Mutating a minibinder against a Nocardiopsis phage tail fiber protein

The target is a phage tail fiber protein from Nocardiopsis, or possibly one domain of it: MTNFVADFFDPMLDTGAETAVSASLHTSLPDSRGSAEVDGGAYSRQSVTWSDASGGTLTASSGVTFSVPSDTTVSHIGFWGSGGTWKGSARLNEPQPFPSSGTLTIDPLTISLENAE

The starting design is an 89-residue minibinder: SRHRFEIRLGEKTRFEFNLPGEPRVSRDGNVITLEADSISVRSRDLADGSARVRVSEDGKVLANVTLAPGESFALLTRDGVLSARLPAQ

Computed backbone of the complex, before any changes:
Amino acid sequence: MTNFVADFFDPMLDTGAETAVSASLHTSLPDSRGSAEVDGGAYSRQSVTWSDASGGTLTASSGVTFSVPSDTTVSHIGFWGSGGTWKGSARLNEPQPFPSSGTLTIDPLTISLENAE
Amino acid sequence: SRHRFEIRLGEKTRFEFNLPGEPRVSRDGNVITLEADSISVRSRDLADGSARVRVSEDGKVLANVTLAPGESFALLTRDGVLSARLPAQ
């Protein structure tokens, strides 16, 4: 069990943010190589820039918008570094179905660190 | 957990919204405005059949997208999900 104040994590988040430059959408829990990425239509990964972390939370400078092909259910967002290095994923609170093509906007896009149990 | 609302602009265009409460709706020509709590949605139908949708919360624009006929829109916020669908013609 750890018990750090939240702003202890901010420098860790800021350092990590320098290495996470784009985001992707996934249809299931990705593996350590970023599997299950959405594919087709006008879908592409989207660039991300980050504001300085605060209170243990790292927030993208702006919301992120993706084109999503039809017949796709998005469950996770992934993150990539320069050169296409997989960084990790976060599960959406609820899966988002797209029976028809459309757009998915995430705003705010956040990553948090917290004390371990 | 959210109220679902369907809004039609004439017989061909509709939006379905999931909002935290019942919206106050107004229409001025090809523009529809919905307001619920701190959320404001403004939708403008365009001549080519598409619709421009702007969502704001307490003055901050959260989304500003153009939907082609048949396209869907979902906005994921900390407090919930807003979605809309523009039917195909």

The site lies toward the target's C-terminus. It takes in the strand residues Q96, F98 and G102 through D107, along with the loop residues L92, S100, S101 and P108. Nothing here is measured in the lab: every structure and every outcome is a computed prediction.

Each step mutates the working design, meaning the best design so far, and is judged against it. At first this is the starting design, which the model cannot place on the target with confidence.

Step 1. Following V61->T, V81->L and R85->Y, predicted binding is reduced. Binder position 61 is in strand 7, and the other two are in strand 9. Neither design has a reliable placement, so there are no contacts to explain the difference. The starting design stays.

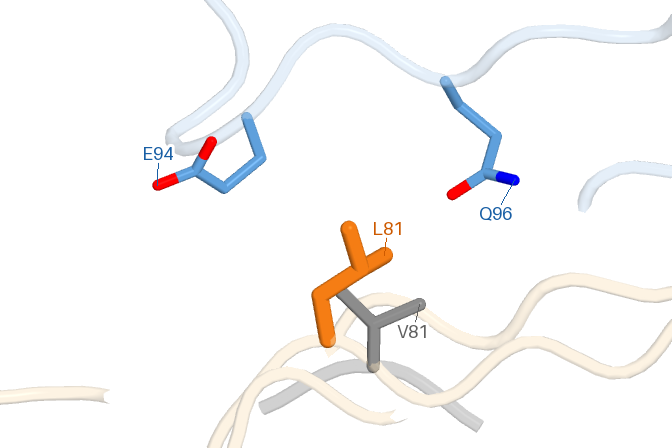
Binder mutation V81->L near target E94 and Q96, with the old side chain gray, the new one orange and target residues blue. Only one of the repeated predictions is pictured each time, with dashes for its possible hydrogen bonds; the discussion ignores those that don't recur across predictions.

Step 2. Given L62->G, the model expects improved binding. The binder now has a defined position, with G62 in strand 7 just grazing target T105 and D107. Glycine offers almost no surface to pack, so the gain may come from extra room or backbone freedom in this particular sequence. The mutation enters the working design.

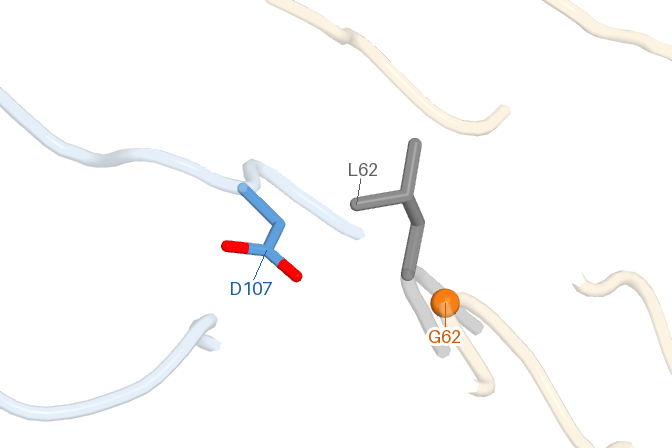
Binder mutation L62->G, shown with target D107.

Step 3. The mutant carrying A74->V and L76->F is classed as lowering predicted affinity. Both residues are in binder strand 8, which pairs with the target as neighboring strands do in a sheet: A74 makes backbone hydrogen bonds with target T103 and T105, and L76 with T105 and D107. The L76 side chain also rests against target L92, Q96, L104 and I106. The mutant no longer docks convincingly, perhaps because phenylalanine is too bulky for that largely hydrophobic patch. Neither mutation is kept.

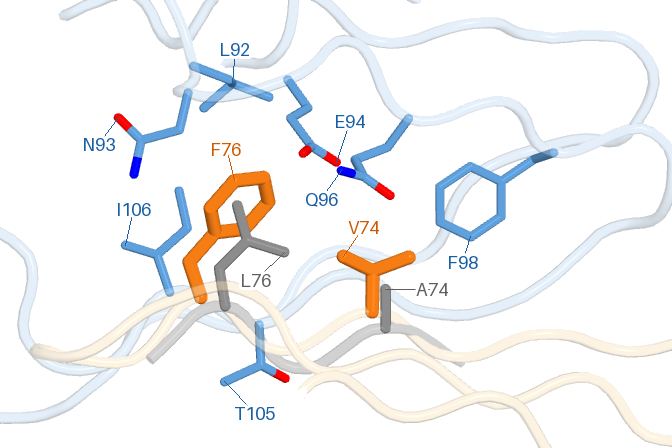
Binder mutations L76->F and A74->V, with target residues including L92, Q96, F98 and I106.

Step 4. With S38->R, S72->A and A74->V, the binder is predicted to bind less readily. Binder S38 is in a loop with no lasting target contact, while S72 continues the strand 8 pairing through backbone bonds to target S101 and T103. Alanine and valine can make the same backbone bonds as the residues they replace, so the contacts do not explain why the placement becomes uncertain. The working design is unchanged.

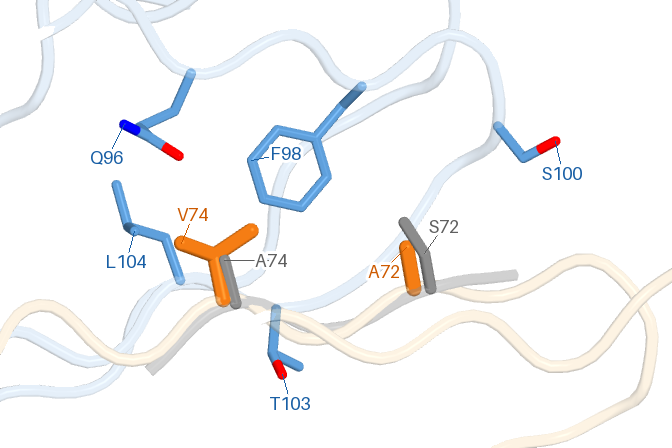
Binder mutations A74->V and S72->A, with target Q96, F98, S100, T103 and L104.

Step 5. The variant with K60->R and T77->Q probably binds worse, according to the model. Binder K60, in strand 7, forms a salt bridge with target D107, and the loop residue T77 brushes the same aspartate. The variant has no dependable placement. Arginine keeps the positive charge, so the trouble may be the shape of one or both larger side chains near D107. Both mutations are dropped.

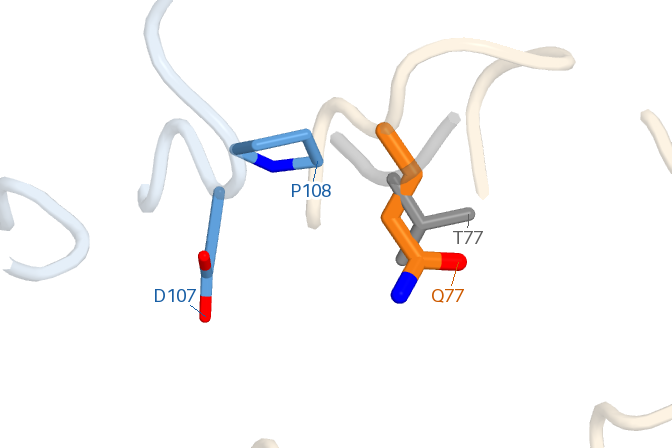
Binder mutation T77->Q, with target D107 and P108.

Step 6. Following A74->V alone, predicted binding is essentially unaltered. Valine keeps the backbone bonds to target T103 and T105 and adds packing against Q96, F98 and L104. The extra contact brings no clear gain, and the working design keeps A74. Since valine is tolerated here, the losses in steps 3 and 4 likely involve the mutations that accompany it.

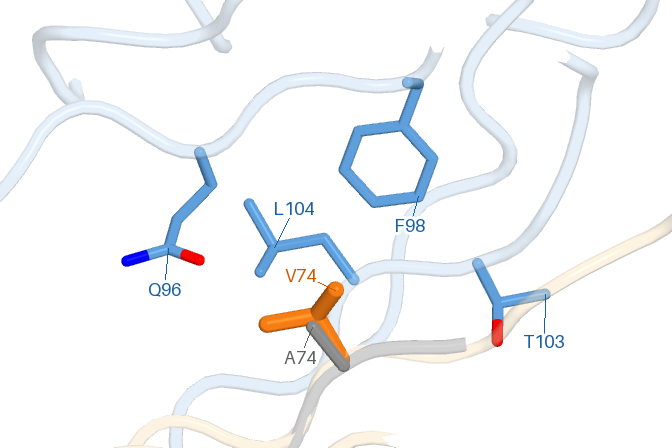
Binder mutation A74->V, with target Q96, F98, T103 and L104.

Step 7. Given E71->R and L76->S, the model expects greatly diminished binding. Binder E71, in strand 8, lies against target S101 and hydrogen-bonds to it, and arginine reverses its charge. Serine at 76 puts a small polar group where leucine covers target L92, Q96, L104 and I106. Either change could explain why the binder no longer settles on the site, and neither is kept.

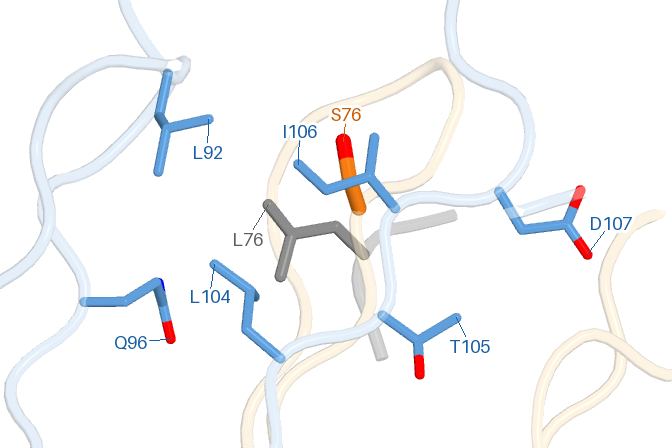
Binder mutation L76->S, with target residues including L92, Q96, L104 and I106.

Step 8. The mutant carrying R2->N, E35->S and F73->L is classed as raising predicted affinity. Binder positions 2, in a loop, and 35, in strand 4, have no steady target contact before or after. In strand 8, F73 leans on target T103, which the smaller leucine only grazes. Lighter contact does not obviously explain a gain, and no single mutation can be credited. All three are carried forward.

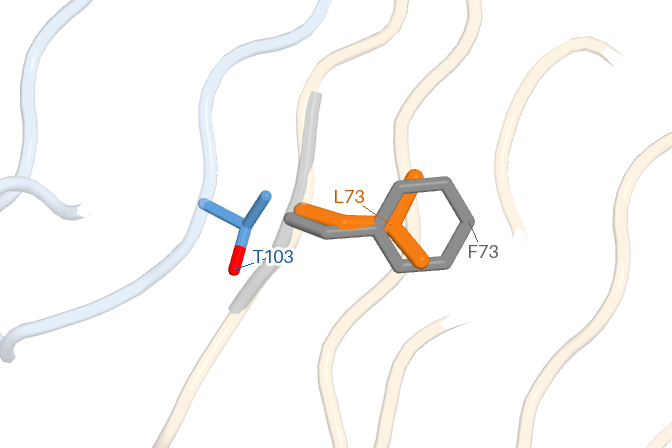
Binder mutation F73->L, with target T103.

Step 9. With G70->N and A74->V, the binder is predicted to bind more readily. Binder position 70, in strand 8, makes a backbone hydrogen bond to target S100 with either residue. V74 again adds packing against target Q96, F98 and L104, and its branched, nonpolar side chain suits both a strand and that surface. Because valine alone is neutral in step 6, the gain may depend on N70 or on the step 8 mutations. Both join the working design.

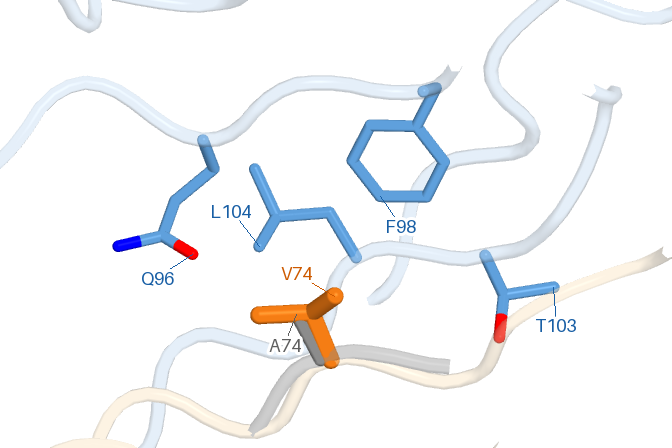
Binder mutation A74->V, drawn beside target Q96, F98, T103 and L104.

Step 10. The F5->Y variant probably binds far worse, by the model's estimate. Binder F5, in strand 1, has no steady contact with the target, yet one added hydroxyl leaves the binder without a reliable placement. The contacts do not explain this, though a polar group might disturb the binder's own packing. F5 stays.

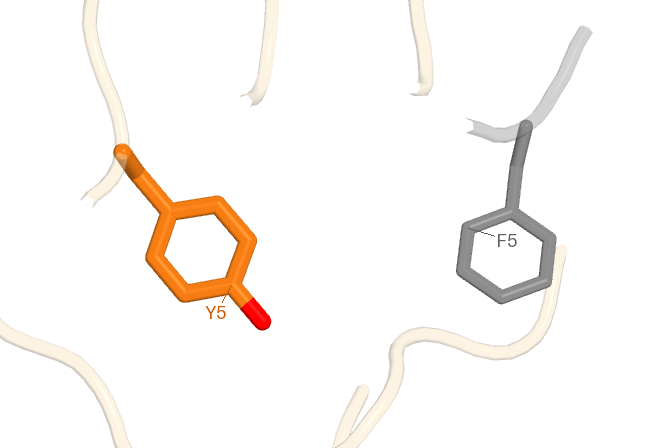
Binder mutation F5->Y, with the variant overlaid on the earlier design's pose and no target residue close enough to draw.

Step 11. Following I32->V, S43->V and S72->A, predicted binding is reduced. Binder positions 32 and 43, in strands 4 and 5, do not engage the target, and A72 retains the backbone bonds to target S101 and T103. Elsewhere, binder V65 loses its packing against T103, which may reflect a small shift in how the binder sits. None of the three is kept.

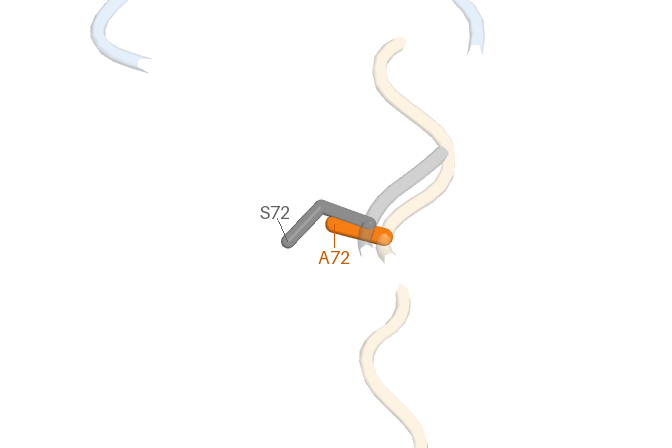
Binder mutation S72->A, with no target residue close enough to draw.

Step 12. Given E57->L, G62->L and Q89->N, the model expects improved binding. Binder positions 57, in strand 6, and 89, at the C-terminus, make no steady target contact. The restored L62 packs against target D107, which glycine only grazes, while binder V65 and E71 lose their packing against target T103 and G102, respectively. Removing this same leucine helps in step 2, so its value seems to depend on the surrounding sequence, or the other two mutations may supply the gain. All three are carried forward.

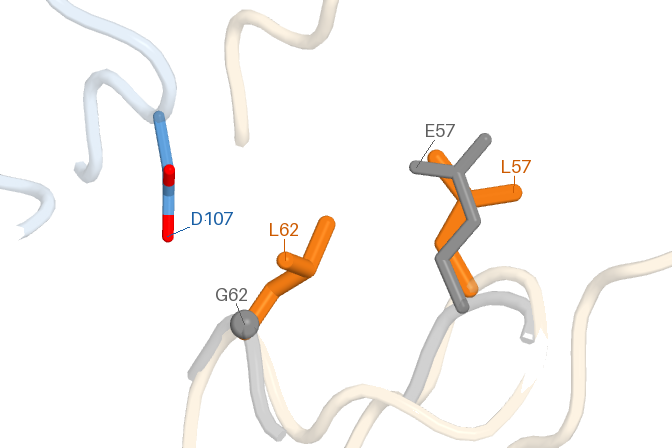
Binder mutations G62->L and E57->L, with target D107.

Step 13. The D45->L mutant is classed as raising predicted affinity. Neither residue at this strand 5 position holds a contact with the target, and binder N70 loses its backbone bond to target S100, so the contacts do not account for the gain. Leucine generally suits a strand better than aspartate and may steady the binder's fold. The working design takes L45.

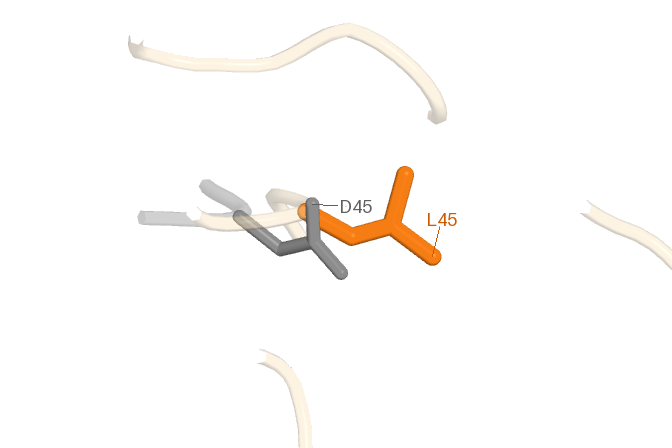
Binder mutation D45->L, with no target residue near enough to show.

Step 14. With V61->E and D79->A, the binder is predicted to bind more readily. The pair adds a negative charge to binder strand 7 and removes one from a loop. Neither position has a lasting target contact before or after, so the effect is presumably indirect. Both mutations are kept.

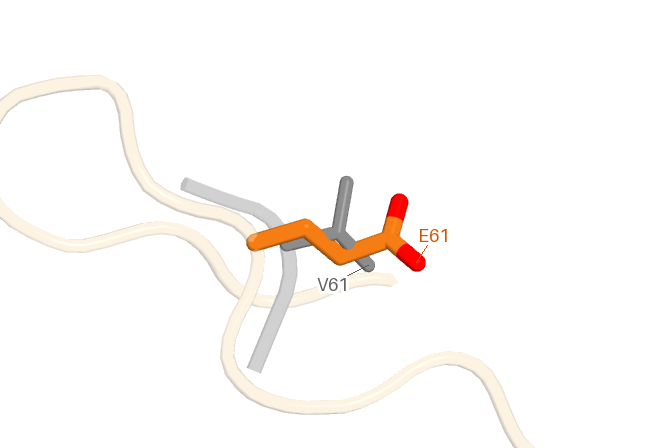
Binder mutation V61->E, with no target residue close enough to draw.

Step 15. The variant with V65->S, E71->Y and L73->F probably binds far worse, as modelled. In the working design, V65 in strand 7 brushes target T103, L73 by now packs against it, and E71 hydrogen-bonds to target S101. The variant cannot be placed with confidence. Phenylalanine at 73 is compatible with docking in earlier designs, and step 7 also replaces E71 with a large loss, so suspicion falls on position 71, although no variant isolates it. All three are dropped.

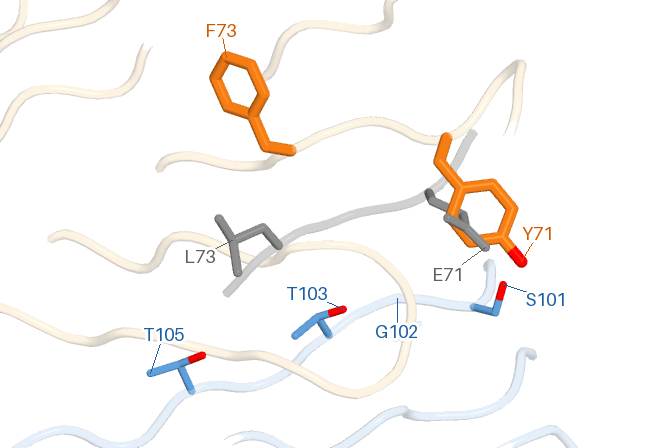
Binder mutations E71->Y and L73->F overlaid on the earlier design's pose, with target S101, G102, T103 and T105.

Step 16. Following L76->A, predicted binding is sharply reduced. Alanine keeps the backbone bonds to target T105 and D107 and still meets I106, but it no longer reaches L92, Q96 or L104. Binder L73 also loses its packing against target T103. Binder N70 regains its bond to target S100 and binder V81 comes to rest on Q96, without making up the difference. This single mutation suggests that strand pairing needs the support of leucine's hydrophobic packing. L76 stays.

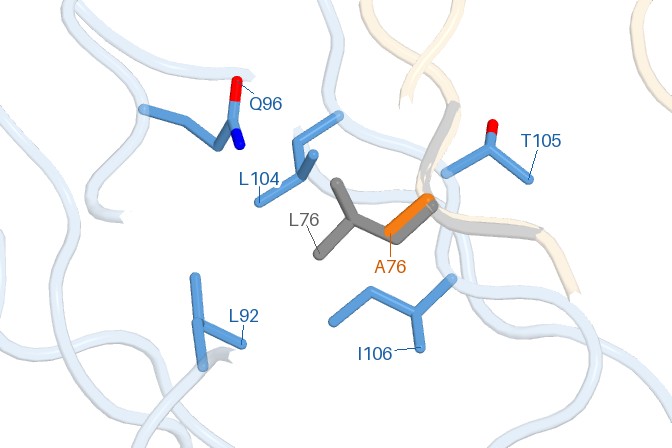
Binder mutation L76->A, with target L92, Q96, L104, T105 and I106.

The best design overall is the working design from step 14, which has a confidently modelled interface and is predicted to bind far better than the start. It carries R2->N, E35->S, D45->L, E57->L, V61->E, G70->N, F73->L, A74->V, D79->A and Q89->N, with position 62 back at leucine.

Its sequence is: SNHRFEIRLGEKTRFEFNLPGEPRVSRDGNVITLSADSISVRSRLLADGSARVRVSLDGKELANVTLAPNESLVLLTRAGVLSARLPAN

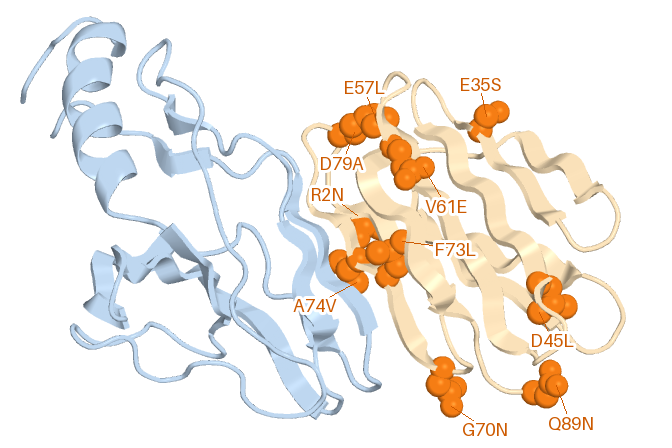
The whole final complex, with the target pale blue, the binder pale orange and side chains that differ from the start as orange spheres.

For this target, the predictions favor a binder strand that pairs with target S101 through D107, using the backbones of binder S72, V74 and L76. The clearest side-chain preference is leucine at 76, covering target L92, Q96, L104 and I106. A small nonpolar residue fits at 74, where valine reaches target Q96, F98 and L104, and binder L73 and L75 lie against target T103 and T105. At one end of the pairing, binder E71 supplies a hydrogen bond to target S101. At the other, binder K60 offers target D107 a positive charge, with L62 packed alongside.

The predictions argue against shrinking binder L76 or putting tyrosine at position 5. Phenylalanine at 76, alanine at 72 and replacements of E71 or K60 also fare poorly, though they are tested only alongside other mutations. Several predicted gains come from positions with no steady target contact, so the favored approach is to preserve the paired strand and its anchoring side chains while also varying the rest of the binder.